Side-chain replacements in a minibinder against a ubiquitin Mut7-C domain-containing protein

The target was a ubiquitin Mut7-C domain-containing protein from an Anaerolineae bacterium.

Target sequence: MQKVSEVEVTFQLHTILQVQTPNGRITALRHRMVNGQSIEDALQDLGIQISPEETLIVVNRQNVGVDYQPKDGDVIHLIPAIAGG

Starting minibinder, 73 residues: NERIEQLRDLYETIIPIFPDMIEAVEEAEAEAEAAGEEGEEELRRLRRNRRELRRMKRRYLRMIEREMRRLLQ

Here is the predicted structure of the unmutated complex.
């Protein structure tokens, strides 16, 4: 039986990536995605736009690129630069 | 002041994250050193990575300091 597996990840949004709402700031997003898809794919689905040169992505104590393929339970930190630089 | 809070939150984010990443790289360096000749290429890669992480940490801290100083004038 061939079955597309899914993983669930959590994006931890830092500073300017946090979404302000009337009920508070959204600091984390849970996201279900197909196993084998990349962080870039997930960000596209979530509508989050980042500049890869100006955003640090950290998973499991490692700096990763947008081509990283998350595993189930991964927590993905998105840490943008506030000012260019 | 919302901008100051954002800078403080960024500072509190990078203070634990960068040491954590550097420690992970140092752990991997020790494994590569123990592998001897087989680990030489990996060791060079890890040392470059550790240097890059230190540079990024300094860049974030300088950016935060610059913006905080500007806001407090």
């Amino acid at each position: 039986m061939q079955k597309v597996s899914e993983v669930e990840v959590t994006f931890q949004l830092h500073t300017i990536l946090q979404v302000q709402t009337p009920n508070g700031r959204i600091t984390a997003l849970r996201h279900r995605m197909v196993n084998g898809q990349s962080i870039e794919d997930a960000l596209q689905d979530l509508g989050i736009q980042i500049s890869p040169e100006e955003t640090l992505i950290v998973v499991n104590r490692q700096n990763v690129g947008v081509d990283y393929q998350p595993k189930d339970g991964d927590v993905i930190h998105l840490i943008p630069a506030i000012a260019g630089g | 002041n919302e901008r100051i809070e954002q800078l403080r939150d960024l500072y509190e984010t990078i203070i634990p994250i960068f040491p954590d990443m550097i420690e992970a790289v140092e752990e991997a360096e020790a494994e590569a050193e123990a592998a001897g000749e087989e680990g030489e290429e990996e060791l060079r890669r890890l040392r470059r990575n550790r240097r890059e992480l230190r540079r990024m940490k300094r860049r974030y801290l300088r950016m935060i300091e610059r913006e905080m100083r500007r806001l407090l004038q």

All structures and binding outcomes here were predicted by computer, and none was measured.

After Y60R, the binder was predicted to hold the target more tightly than the starting design did. Tyr60, on the binder's second helix, had lain against target Ile79 and hydrogen-bonded to its backbone. Arg60 instead brushed target Glu54, Thr55, Leu56, Ile79, Pro80 and Ala81. A flexible, positive side chain may have suited the acidic Glu54 and nearby backbone carbonyls, although such light contacts left the reason uncertain. This variant became the working design.

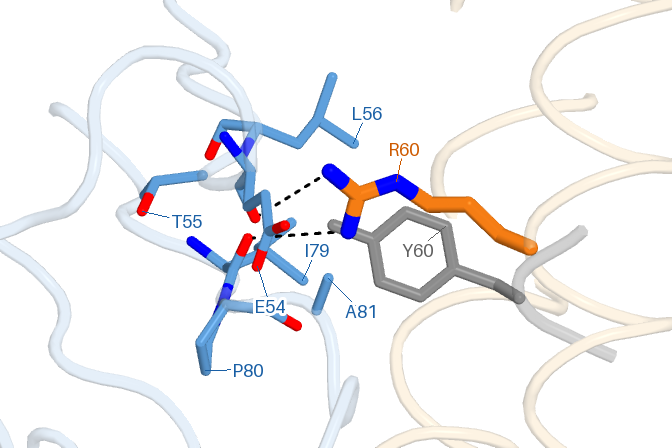
Y60R, with the old side chain in gray, the new one in orange, and target Glu54, Thr55, Leu56, Ile79, Pro80 and Ala81 in blue. Each close-up shows one of several predicted models, with close polar atoms joined by dashes; the text goes by what most predictions agree on, which may be fewer bonds.

For the I17F/M68I variant, the computed verdict was a badly impaired binder. Ile17, on the binder's first helix, had rested on the hydrophobic target residues Val58 and Ile79, while Met68 on the second helix had no lasting contact with the target. The variant could not be placed reliably, so there were no new contacts to show which replacement mattered. Neither was kept.

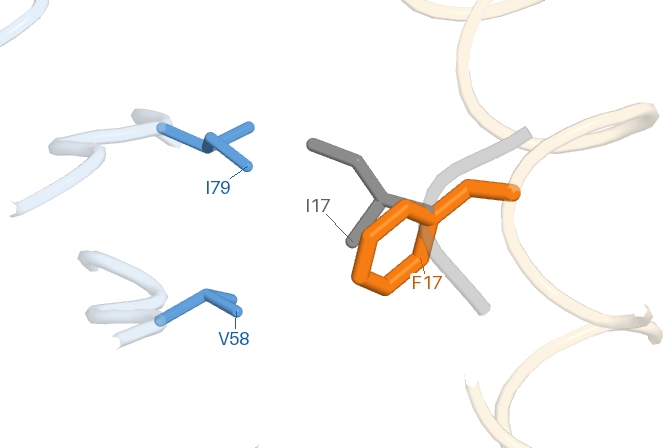
I17F laid onto the earlier design's pose, beside target Val58 and Ile79.

With I17F alone, predicted binding deteriorated sharply versus the working design. No dependable bound structure emerged. Exchanging the branched isoleucine over target Val58 and Ile79 for a larger, flat ring was therefore enough to do harm in this sequence, without M68I. The working design kept Ile17.

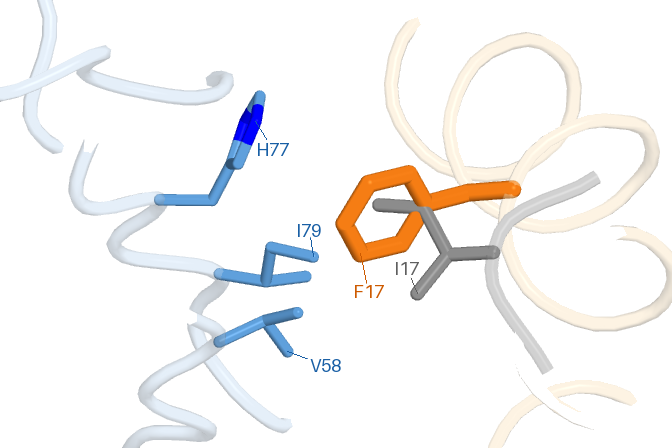
I17F with target Val58, His77 and Ile79.

The R3T/M21E variant was expected to leave the binder far less able to bind the target. On the first helix, Arg3 had only grazed target Gly84 and Gly85, whereas Met21 had nestled among target Val58, Arg61, Gln62 and Asn63. The variant's position on the target was uncertain. Putting a carboxylate against Val58 was plausibly costly even with Arg61 nearby, but the two replacements were not separated, and both were dropped.

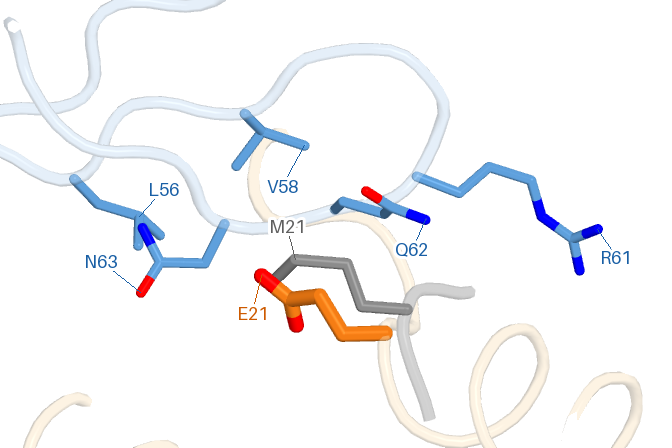
M21E laid onto the earlier design's pose, among target Leu56, Val58, Arg61, Gln62 and Asn63.

After M21N/R60T, the modelled binder held the target much more loosely than the working design did. It lost both the methionine beside target Val58 and the arginine that reached toward target Glu54 and Pro80, and it found no clear binding position. Asparagine and threonine are short and polar, so lost reach or lost nonpolar surface at either site could have contributed. The pair was set aside.

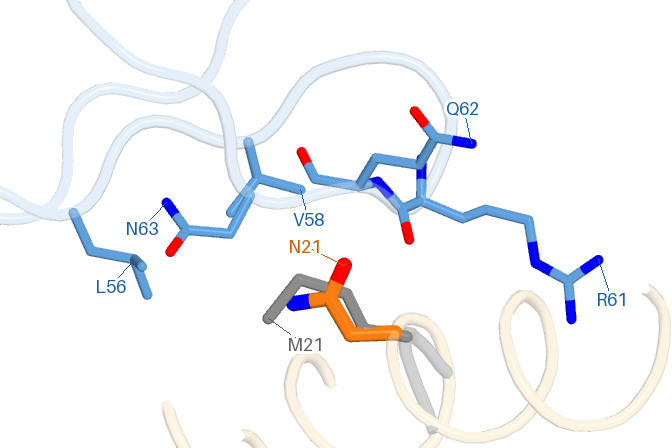
M21N on the earlier design's pose, with target Leu56, Val58, Arg61, Gln62 and Asn63.

The prediction for D9S/L10M was a severely impaired binder. On the first helix, Asp9 had made only glancing contact with target Thr15, while Leu10 had sat against target Thr15 and Ile82. No trustworthy complex was obtained. Methionine is hydrophobic but unbranched and more flexible than leucine, so it may have fitted less well, though an effect of D9S could not be excluded. The working design was unchanged.

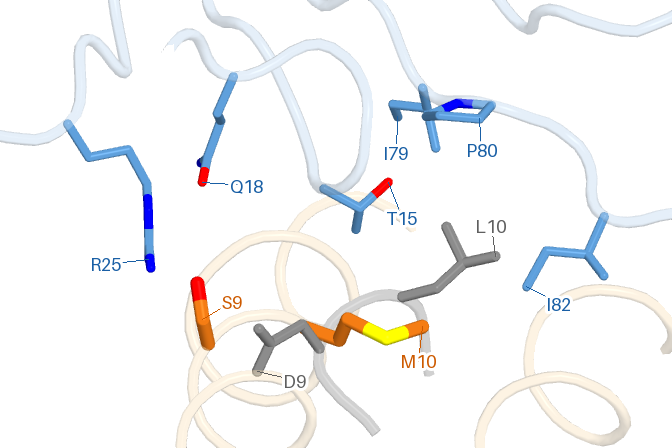
L10M and D9S with target Thr15, Gln18, Arg25, Ile79, Pro80 and Ile82.

With R3Q/I17W, computed binding fell far below that of the working design. The binder gave up a positive charge near target Gly84 and Gly85 and took on the largest aromatic side chain where Ile17 had met target Val58 and Ile79. The indole may have been hard to accommodate, but without a reliable placement this could not be checked or separated from R3Q. Neither was carried forward.

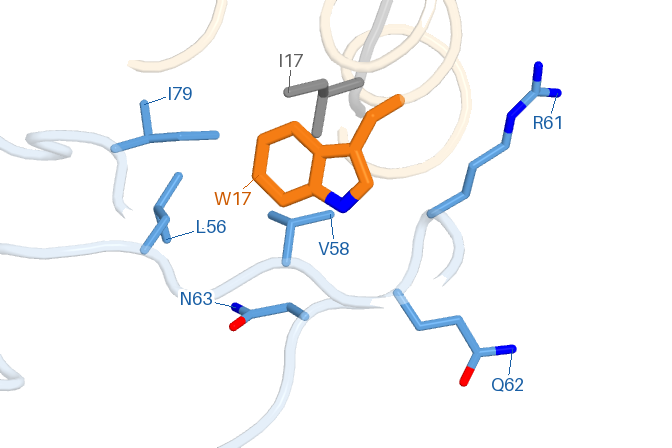
I17W with target Leu56, Val58, Arg61, Gln62, Asn63 and Ile79.

The E2A/M21E variant was predicted to be much less able to bind. Glu2, near the start of the binder's first helix, had no regular partner on the target. Suspicion therefore fell more on exchanging Met21, beside target Val58 and Arg61, for a charged residue. The complex was too uncertain to confirm this, and the variant was discarded.

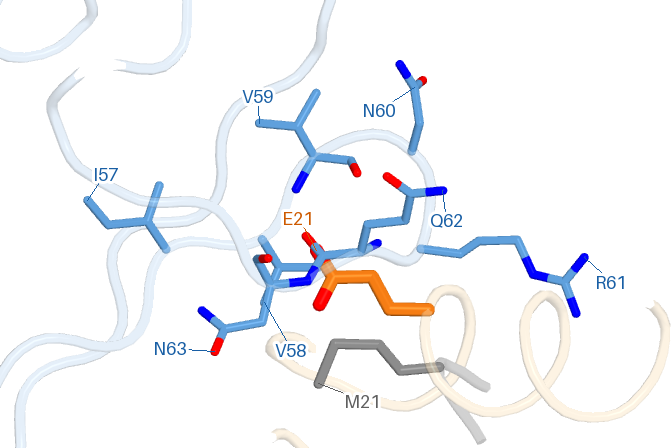
M21E laid onto the earlier design's pose, along the target stretch from Ile57 to Asn63.

After R3H/E23Y, the binder was expected to grip the target far more loosely than the working design did. Glu23 on the first helix had formed a salt bridge with target Arg61, which a neutral tyrosine cannot reproduce. Histidine also shortened the side chain that had skimmed target Gly84 and Gly85. No convincing bound arrangement resulted, and either loss could have mattered. Both original residues stayed.

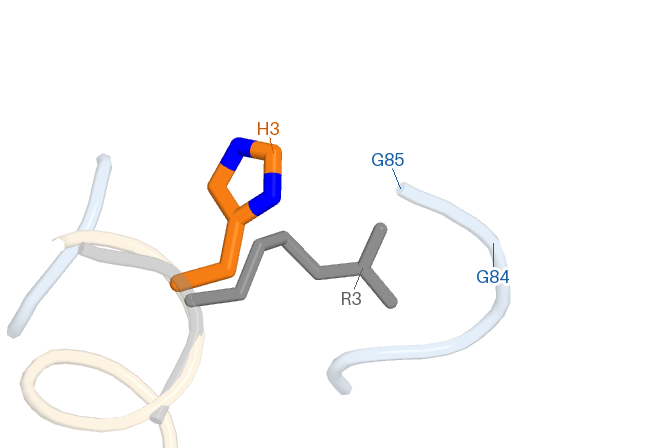
R3H on the earlier design's pose, near target Gly84 and Gly85.

For R3W alone, the modelled verdict was an impaired binder. Arg3 had scarcely reached target Gly84 and Gly85, yet the tryptophan variant could not be positioned with confidence. Those faint contacts did not explain the loss well, although a flexible, positive side chain may suit the end of the target chain better than a bulky ring. Arg3 was retained.

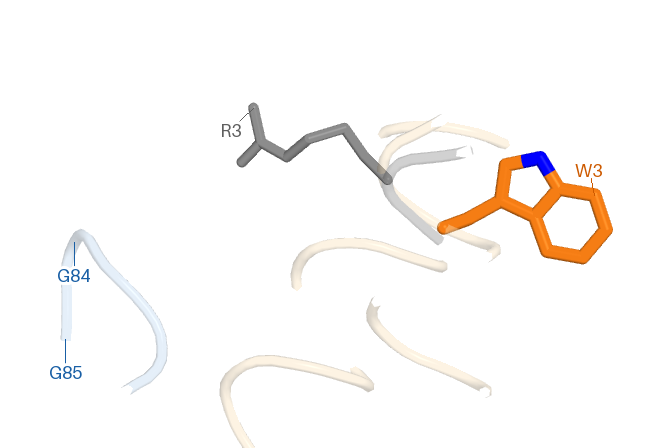
R3W with target Gly84 and Gly85.

With L53D, predicted binding deteriorated steeply versus the working design. Leu53 on the second helix had only a marginal contact with target Asn63, and the variant had no well-defined place on the target. Aspartate is charged and forms helices poorly, so the harm may have come through the binder's own fold more than through that contact. Leu53 stayed.

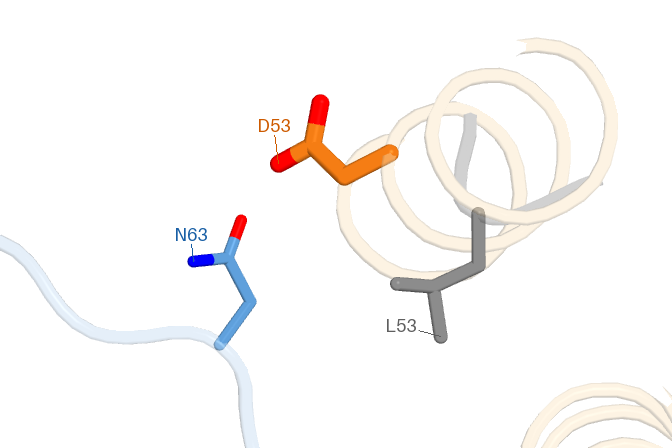
L53D laid onto the earlier design's pose, beside target Asn63.

The V25A/K57E variant was computed to leave the binder better able to bind the target. Neither position 25 on the first helix nor position 57 on the second made consistent contact with the target before or after, so the contacts offered no explanation. Alanine favors helices more than valine does, and the lysine-to-glutamate switch altered the surface charge. Either might have helped indirectly. Both joined Y60R in the working design.

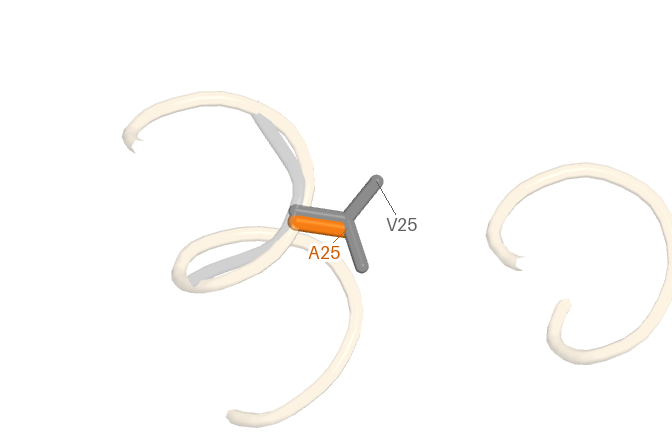
V25A, with no target residue close enough to be drawn.

After I17F/N49E, the binder was predicted to hold the target more loosely than the new working design did. This time the contacts could be read. Phe17 kept the isoleucine's partners, target Val58 and Ile79, and added target His14 and His77. Glu49 on the second helix lightly touched target Asn63, where Asn49 had made no persistent contact. The wider contacts did not account for the decline, and the pair was not adopted.

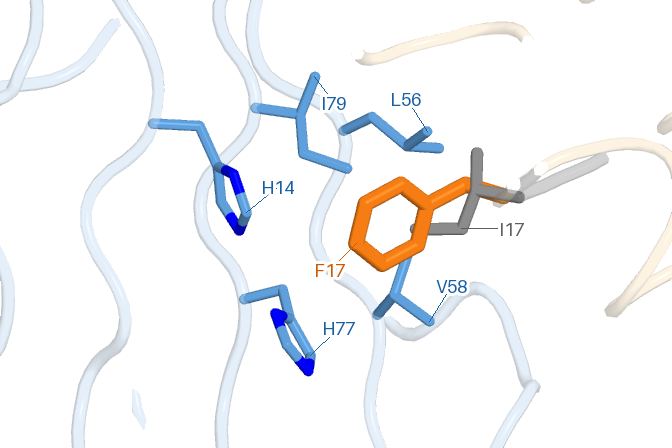
I17F with target His14, Leu56, Val58, His77 and Ile79.

D9L/M21E came out of the prediction as a greatly impaired binder. Leucine replaced the aspartate at the fringe of target Thr15, and glutamate again replaced the methionine against target Val58, Arg61, Gln62 and Asn63. The binding geometry was unresolved. M21E had now accompanied large losses with three different partners, which pointed to it as a likely cause, though it was not tested alone. The working design stood.

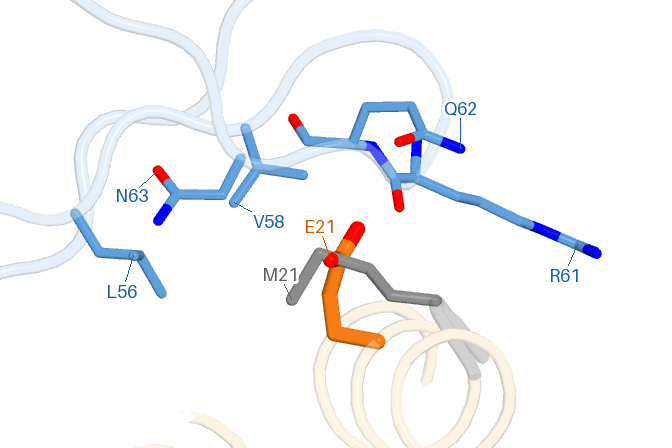
M21E with target Leu56, Val58, Arg61, Gln62 and Asn63.

With E23H/E67R, modelled binding dropped far below that of the working design. The binder lost the Glu23 salt bridge to target Arg61 and reversed the charge of Glu67, which had leaned on target Ile82 from the second helix. No credible complex was found. Both variants lacking Glu23 had fared very poorly, consistent with a useful salt bridge, but each carried a second replacement. This pair was also dropped.

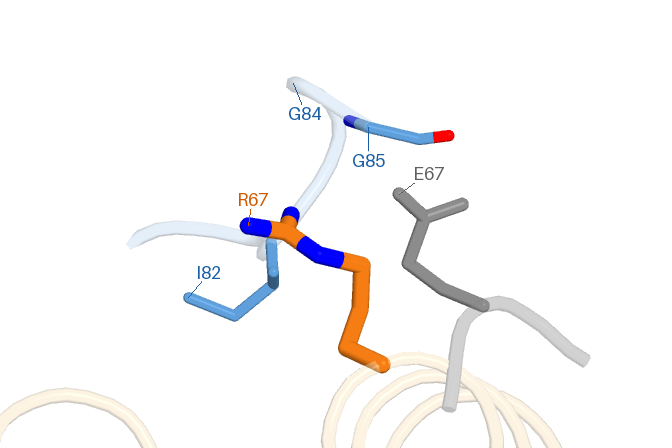
E67R with target Ile82, Gly84 and Gly85.

I17F alone, now on the design carrying V25A/K57E, was expected to leave the binder far less able to bind. Once Ile17 was removed from target Val58 and Ile79, the binder again lacked a reliable position. V25A/K57E had evidently not been enough to make the ring acceptable, and the replacement was not kept.

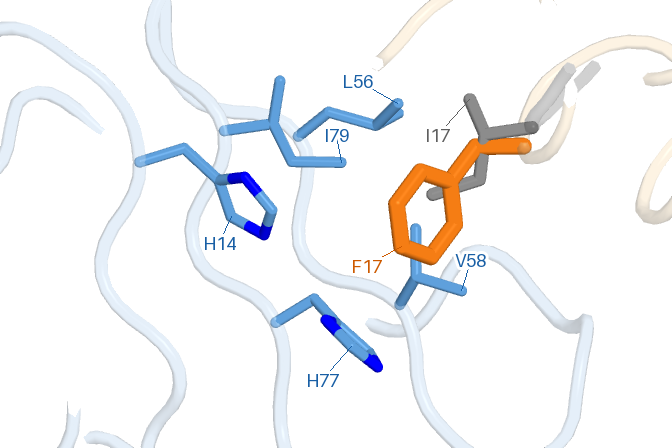
I17F beside target His14, Leu56, Val58, His77 and Ile79.

After A24E/R60Y, the binder's predicted hold was much looser than the working design's. Ala24 on the first helix had sat against target Arg61. Arg60, in this working design, had hydrogen-bonded to the backbone of target Pro80 and rested on target Ala81. The variant gave no dependable structure of the complex. Restoring tyrosine undid an earlier gain, and glutamate may have crowded Arg61 despite its complementary charge, but their shares of the loss were unknown. Neither was retained.

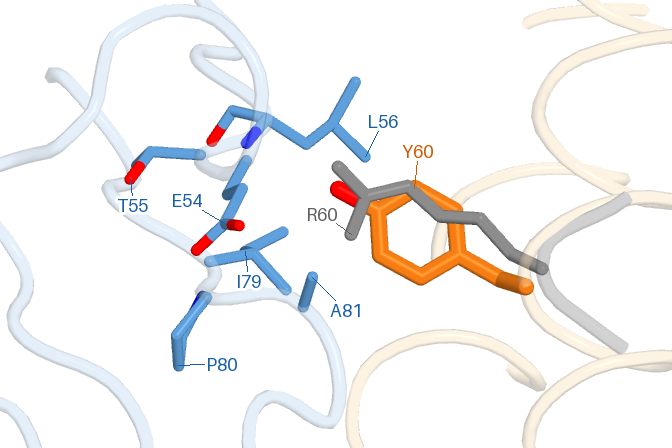
R60Y laid onto the earlier design's pose, with target Glu54, Thr55, Leu56, Ile79, Pro80 and Ala81.

For P16E/I17F, the computed verdict was an improved binder. Phe17 lay against target His14 and His77 as well as the isoleucine's partners, Val58 and Ile79, and binder Met21 gained a contact with target Leu56. Binder position 16 had no sustained target contact as either proline or glutamate. Since I17F alone had been very damaging in the same background, P16E made the difference. Proline restricts the backbone and lacks the amide hydrogen used in a helix, so its removal may have let the first helix seat the neighboring ring. P16E was never tried alone, which left open whether Phe17 itself added anything. Both were kept.

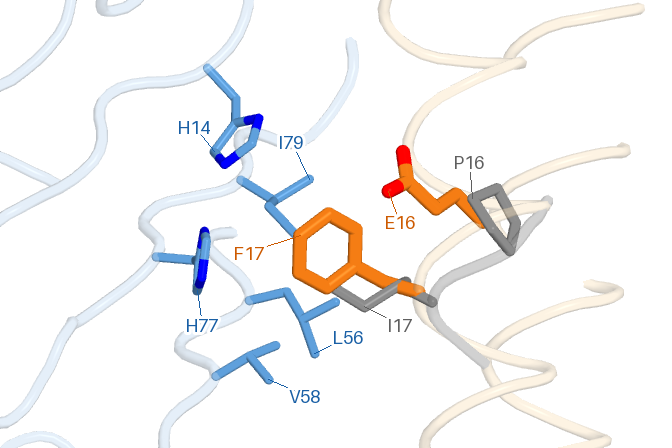
I17F and P16E with target His14, Leu56, Val58, His77 and Ile79.

That variant was the best overall and carried P16E/I17F/V25A/K57E/Y60R. It was predicted to bind far better than the starting design, and its interface was modelled with confidence.

Final sequence: NERIEQLRDLYETIIEFFPDMIEAAEEAEAEAEAAGEEGEEELRRLRRNRRELRRMERRRLRMIEREMRRLLQ

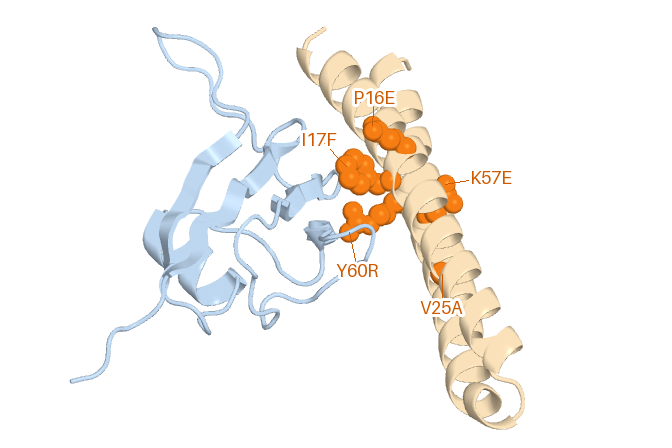
The whole final complex, with the target in pale blue, the binder in pale orange and the side chains that differ from the start as orange spheres.

Taken together, the predictions favored a binder that laid a largely nonpolar helical face across the target's strands. Binder Thr13 and Phe17 covered target His14 and Ile79, with Phe17 also reaching Val58 and His77. Binder Phe18 met target Leu56, and Met21 spanned Leu56, Val58 and the loop from Arg61 to Asn63. A second cluster, binder Leu7, Leu10, Met63, Ile64 and Glu67, surrounded target Ile82. Several of these positions were never varied, so their roles rested on the modelled structure alone.

Around that face, the predictions favored acidic side chains at binder positions 20, 23 and 27, all paired with target Arg61, and a small alanine beside them at 24. Arginine was preferred to tryptophan at binder position 3 and to tyrosine at 60, and in the final model these arginines hydrogen-bonded to the target backbone at Ile82 and Glu54, respectively. Position 17 depended on its neighbor: isoleucine did best beside Pro16, and phenylalanine was favored only with Glu16. Away from the interface, Ala25 and Glu57 were favored as a pair. The predictions argued against aspartate in place of Leu53 and, on the weaker evidence of paired replacements, against tryptophan at 17, methionine at 10, removal of the acid at 23, and a polar or charged residue in place of Met21.